The target is an AlpA family phage regulatory protein from Vibrio, or possibly one domain of it: MTDKNSKNTSLKHLPRTNPLLIRRKEIIELFGRSGSFVDSFIKKQEDFPKQVSYGCYSRKEVEEWLKNKGFL

The starting design is a 94-residue helical minibinder: SSEEEELKRELLEMFAEIVDEMLEDHREFLEKHGVSPKDPELKEIFYEAYRRAVRYVFENYPDGIEAKMEELRKAGEKLEEELEEYAREKAAQQ

Predicted starting complex, target first:
């Protein structure tokens, strides 16, 4: 079954949602691997979207890349 | 647009986390040049540089969210280059 879907219990200053950005931490969670593994993997991908700001990427570009590669 | 204002607001709210992450990821290079990624002077310089770059992009590129993202990308690359130059200049002064 799907993961726990209870509503957010923490609404602190963490970015809640930005439809335009995806953070490196979020990308790492999608792969389910260590941060250093994901960073090394992405570095080897010449066509991975470039970051918009440190640790931040275009959500649209990353999602399109993931779909094109079969991860989504 | 409201999406552009939200993007700007998030970047300016998270500037310290973003910059701190950049500095820590360059720890080995910085320490090789005698600079701590936790140095308060270094942090303040790059906190201000980051905020200025974000504001500049949003003030000077009014058309389209994708265009602003491209300019932010360029600004981020330039900021990393400036970090490396800062460290080299510090090392040359020891």
């Amino acid at each position: 079954m799907t993961d726990k879907n209870s509503k957010n219990t923490s609404l602190k200053h963490l970015p809640r949602t930005n439809p335009l950005l995806i953070r490196r931490k979020e990308i790492i969670e999608l792969f389910g691997r260590s941060g250093s593994f994901v960073d090394s993997f992405i570095k080897k991908q010449e066509d991975f979207p470039k970051q918009v700001s440190y640790g931040c990427y275009s959500r649209k570009e990353v999602e399109e890349w993931l779909k094109n590669k079969g991860f989504l | 647009s409201s999406e552009e204002e939200e993007l700007k607001r998030e970047l300016l709210e998270m500037f310290a986390e973003i910059v701190d992450e950049m500095l820590e990821d360059h720890r080995e290079f910085l320490e090789k040049h005698g600079v701590s990624p936790k140095d308060p002077e270094l942090k303040e310089i790059f906190y201000e540089a980051y905020r200025r770059a974000v504001r500049y992009v949003f003030e000077n590129y009014p058309d389209g969210i994708e265009a602003k993202m491209e300019e932010l990308r360029k600004a981020g690359e330039k900021l990393e280059e400036e970090l490396e130059e800062y460290a080299r200049e510090k090392a040359a002064q020891q």

The site on the target includes the loop from T17 to L20, strand residues L21 and R23, and helical R24. Alongside lie the K50 to G55 loop, strand residues C56 and S58, and helical E61. All structures and changes in binding described here are computer predictions, with no laboratory measurement behind them.

Each mutant is compared with the current lead, the best design so far. At first that is the starting design, which has no reliable placement on the target.

What does E80->Q do? It removes a negative charge from the binder's third helix, where no contacts can yet be assigned.

Result: The replacement is computed to be neutral and is not kept. The binder's position stays uncertain.

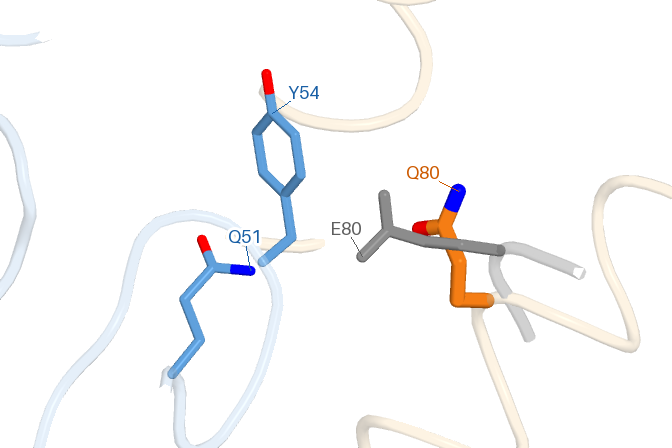
E80->Q with target Q51 and Y54; in all close-ups the old side chain is gray, the new one orange and the target's residues blue. Here and below, any dashes link polar atoms that lie close in one sampled model; the text follows the consensus of the predictions, so the two can differ.

How does E10->R fare? This reverses a charge on the binder's first helix, again with no known partners.

Result: It is computed to be unfavorable, so E10 stays. Neither version docks reliably, leaving no contacts to explain the difference.

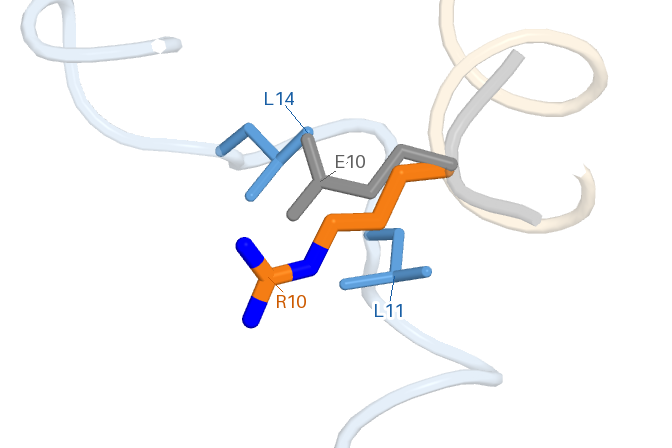
E10->R with target L11 and L14, the old binder overlaid on the new pose.

What about E17->D? This first-helix glutamate, also without assignable contacts, keeps its charge but gets shorter.

Result: The computed effect is negligible, and E17 remains. The binder still has no settled position.

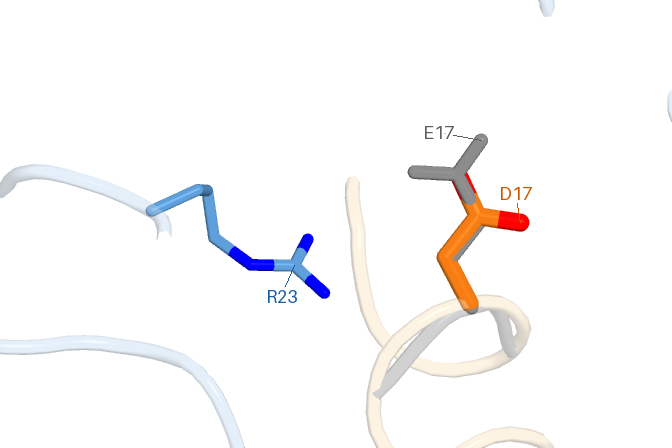
E17->D with target R23, the old binder overlaid on the new pose.

What happens with M14->N? A long, greasy side chain on the still unplaced first helix becomes short and polar.

Result: This mutant is computed to be favorable and becomes the current lead. The binder now has a defined position, yet its N14 makes no consistent contact with the target. The benefit may be indirect, perhaps because methionine interfered with this arrangement.

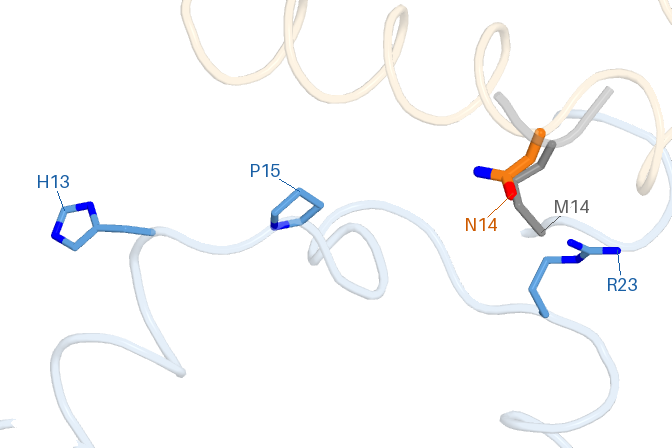
M14->N with target H13, P15 and R23.

What comes of M69->L? From the third helix, the binder's methionine rests against target L20, V52 and S58.

Result: Leucine is computed to be unfavorable and is dropped. It touches only V52. Elsewhere, binder L7 picks up target L20, while binder L11 loses target L21. Methionine's longer, unbranched chain probably spans this patch better.

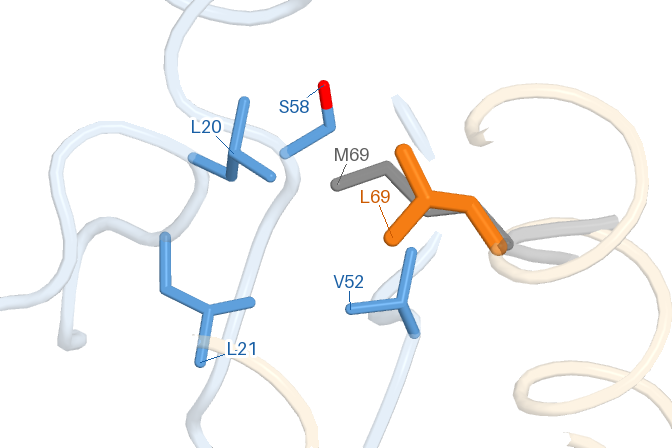
M69->L with target L20, L21, V52 and S58.

And the same replacement on the first helix, M22->L? This methionine lies against the ring of target Y54.

Result: The change is computed to be strongly unfavorable, so M22 stays. The binder no longer docks reliably. A flexible methionine may fit against the ring in a way that branched leucine cannot, despite their similar hydrophobicity.

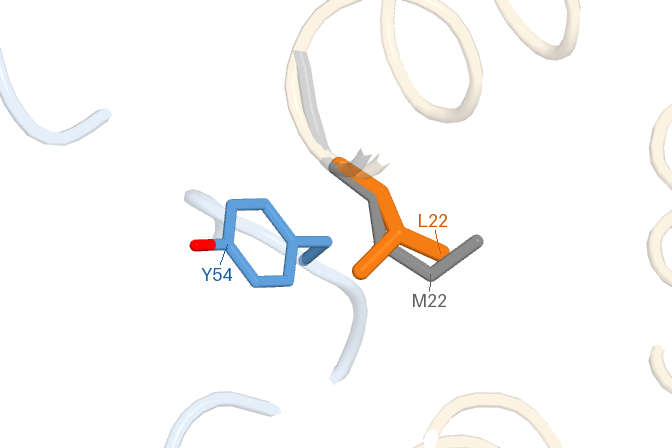
M22->L with target Y54, the mutant overlaid on the earlier design's pose.

How does I18->K play out? The first-helix isoleucine sits against target Y54 and C56.

Result: Lysine is computed to be unfavorable and is not adopted. It keeps Y54 but loses C56, while binder N14 gains contact with C56 and a hydrogen bond to the target's Y54 backbone. Binder E21 and D25 lose their salt bridges to target R24, and D25 also leaves Y54. A positive charge in this nonpolar spot likely disturbs the neighboring charge pairs.

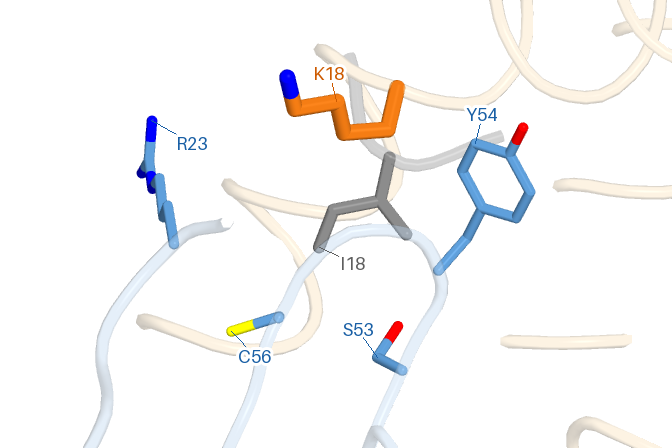
I18->K with target R23, S53, Y54 and C56.

What is the effect of L7->Y? Near the start of the first helix, this leucine nestles against target L21.

Result: The computed effect is highly unfavorable, and the lead keeps L7. With tyrosine, the binder's placement becomes uncertain. The larger ring and its polar hydroxyl may be a poor fit for a snug contact between leucines.

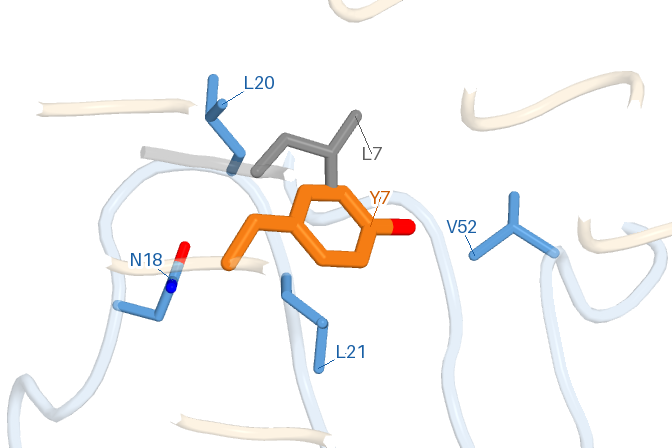
L7->Y with target N18, L20, L21 and V52.

What does E6->Q change? Next door on the first helix, this glutamate uses its own backbone to hydrogen bond with target N18.

Result: The mutant is computed to be favorable and takes over as the current lead. Binder Q6 hydrogen bonds to the backbone of target N18 and leans on L20. Binder E10 also settles against target P19 and L20, bonding to the L20 backbone. In exchange, binder E3 and I65 lose their packing with target L20, and binder E66 loses a salt bridge to target K60. Unlike glutamate, glutamine can donate a side-chain hydrogen bond, which probably helps seat the helix along this loop.

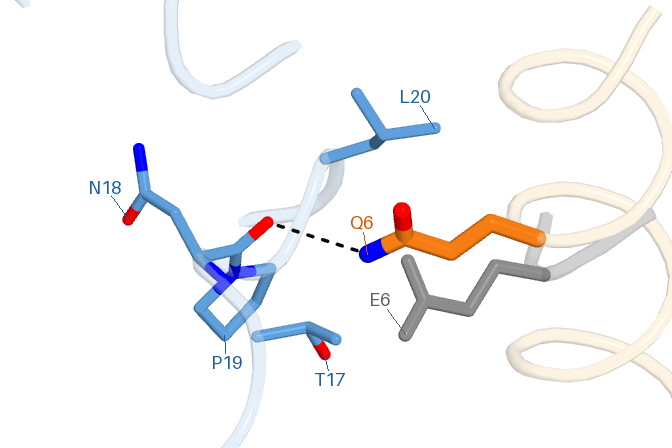
E6->Q with target T17, N18, P19 and L20.

How about E10->M? The binder's glutamate now lies against target P19 and L20 and hydrogen bonds to the backbone of L20 and L21.

Result: The swap is computed to be about neutral, and E10 is retained. Methionine gives up those bonds and rests on target N18 and L21. Binder Q6, L11 and E21 lose interactions, while binder Y50, E66 and R73 gain some. The gains and losses appear to cancel.

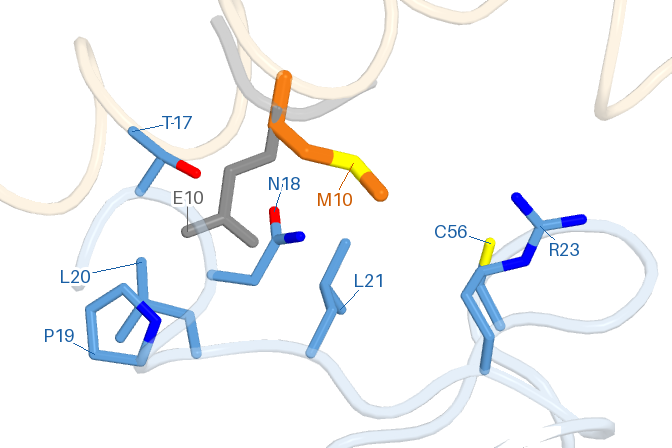
E10->M with target T17, N18, P19, L20, L21, R23 and C56.

What follows from E21->Q? This first-helix glutamate forms salt bridges with target R23 and R24, and lies against R24 and Y54.

Result: By a wide margin, it is computed to be unfavorable, so E21 stays. Only the Y54 contact survives. Since glutamine is nearly the same shape, the missing negative charge beside the arginines is the likely cause.

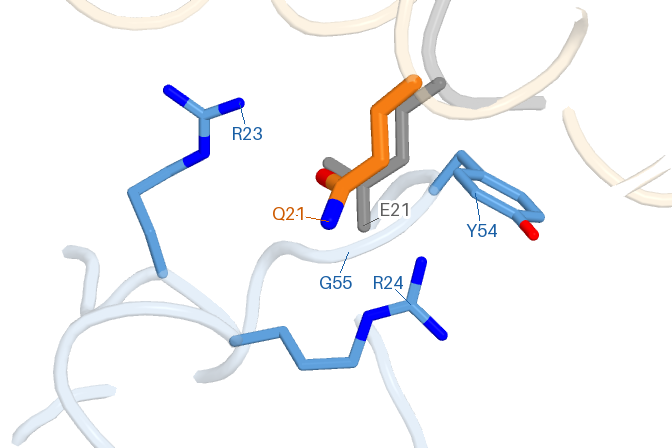
E21->Q with target R23, R24, Y54 and G55.

Where does G76->N take the design? This third-helix glycine has no lasting contact with the target.

Result: Asparagine is computed to be favorable, and the mutant is the new current lead. Binder N76 rests on target S53 and hydrogen bonds to the Y54 backbone. Binder Y50 gains packing with target S53, binder I65 returns to target L20, and binder R73 bonds to the target's K50 backbone, though binder E21 loses its packing against target R24. The small amide seems to bridge a gap that glycine leaves open.

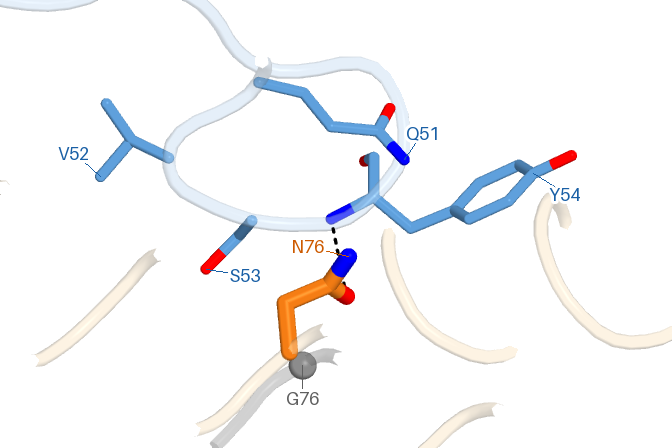
G76->N with target Q51, V52, S53 and Y54.

What about K90->V? Near the end of the third helix, this lysine has no regular partner on the target.

Result: It is computed to be neutral and is left out. Valine makes no stable contact either, which likely explains the indifference.

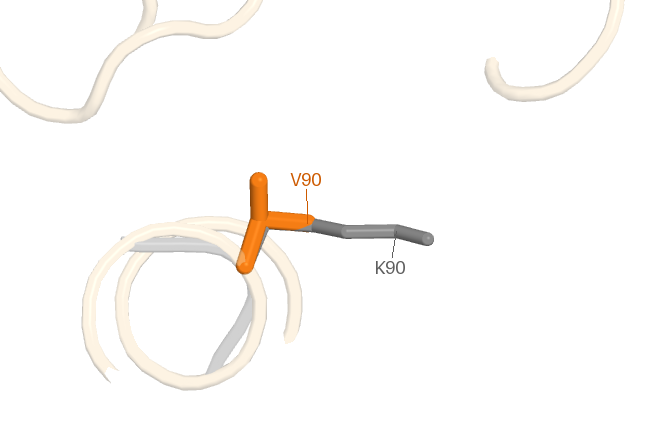
K90->V, with no target residue near enough to draw.

How does E13->D compare? This first-helix glutamate also has no consistent target contact.

Result: Little changes in the prediction, so E13 remains. Aspartate keeps the charge and likewise finds no partner.

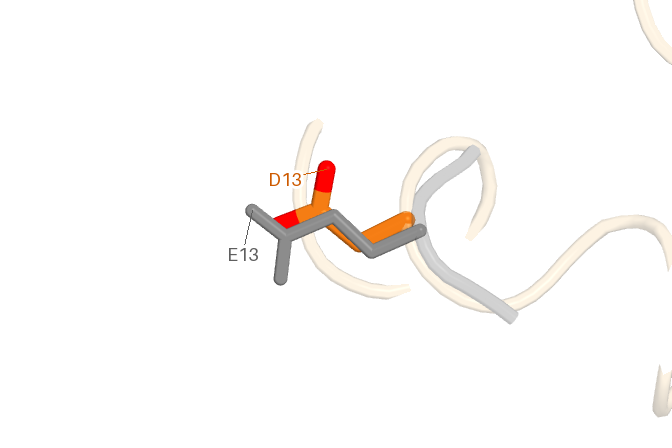
E13->D, with no target residue within drawing range.

What happens with E3->S? At the tip of the first helix, the glutamate just grazes target L20.

Result: Serine is computed to be no better or worse and is not kept. It also only brushes L20, so this position probably contributes little.

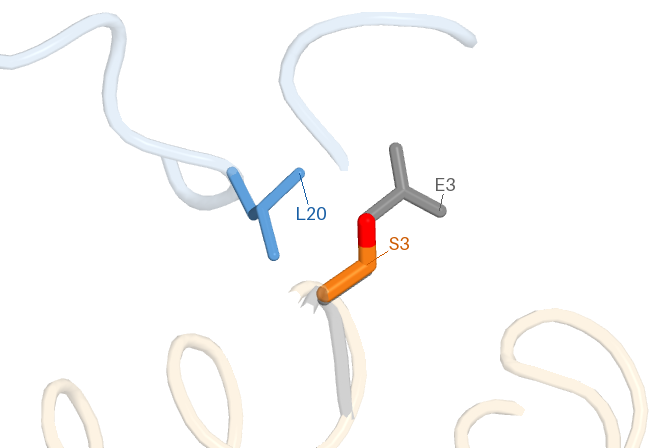
E3->S with target L20.

What does E66->H do? This third-helix glutamate sits close to another negative charge, target E61.

Result: The outcome is computed to be neutral, and E66 stays. Histidine removes the pairing of like charges but makes only glancing contact with E61. Any repulsion there seems to cost little.

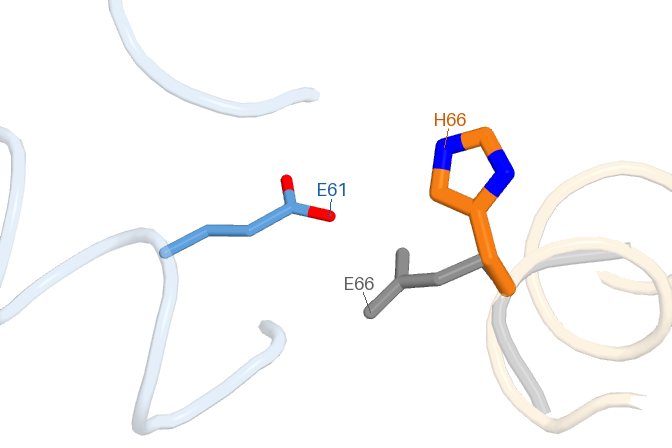
E66->H with target E61.

How does R73->W turn out? This third-helix arginine lies against target K50 and V52, hydrogen bonds to the K50 backbone and forms a salt bridge with target E61.

Result: Tryptophan is computed to be very unfavorable and is discarded. It rests on target Q51 and S53, and its backbone bonds to that of V52, but arginine's bonds to K50 and E61 are gone. Binder N76 shifts its packing from target S53 to Y54, while binder Y50 and I65 lose their packing with target S53 and L20, respectively. Aromatic bulk apparently cannot stand in for arginine's charge and flexible reach.

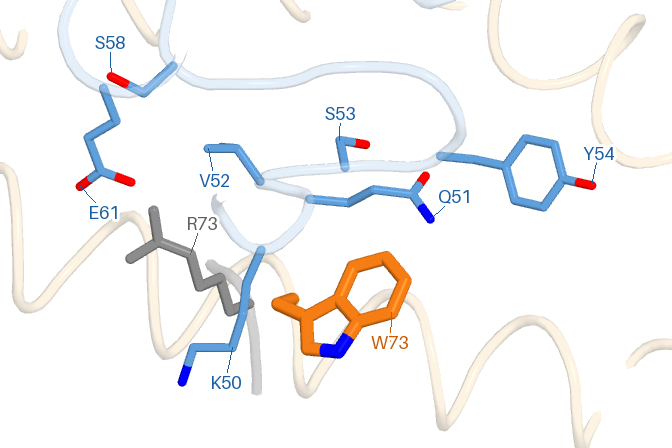
R73->W with target K50, Q51, V52, S53, Y54, S58 and E61.

The best design overall carries E6->Q + M14->N + G76->N. It is computed to be far more favorable than the start, with a confidently modelled interface: SSEEEQLKRELLENFAEIVDEMLEDHREFLEKHGVSPKDPELKEIFYEAYRRAVRYVFENYPDGIEAKMEELRKANEKLEEELEEYAREKAAQQ

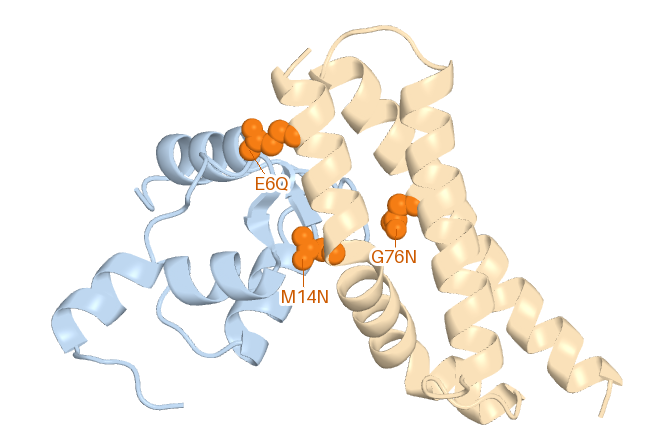
The final complex, with the target pale blue, the binder pale orange and the side chains that differ from the start as orange spheres.

So what does this target want from a binder? The predictions favor a first helix that combines fitted nonpolar side chains with well-placed acids. Binder L7 and L11 cover target L21, while binder I18 and M22 meet target Y54. Binder E17, E21 and D25 face the target's R23 and R24, with the clearest evidence for needing a negative charge at binder position 21. The third helix adds M69 and L72 against target V52, and a long, positive R73 that reaches target E61.

The predictions also favor side chains that hydrogen bond to the target's loop backbone, as binder Q6 does at N18 and binder N76 does at Y54. Asparagine is preferred to methionine at binder position 14, though no direct contact explains why. Binder E10 and E80 hydrogen bond to the target in the final model, but methionine does about as well at 10, and both E80 and E17 were varied only before the binder had a defined position.

The replacements to avoid, by these predictions, are leucine for binder M22 or M69, tyrosine for L7, lysine for I18, glutamine for E21 and tryptophan for R73. Arginine for E10 is also disfavored, at least in the starting design. Binder positions 3, 13, 66 and 90 tolerate the replacements tried and look like the places with the most freedom.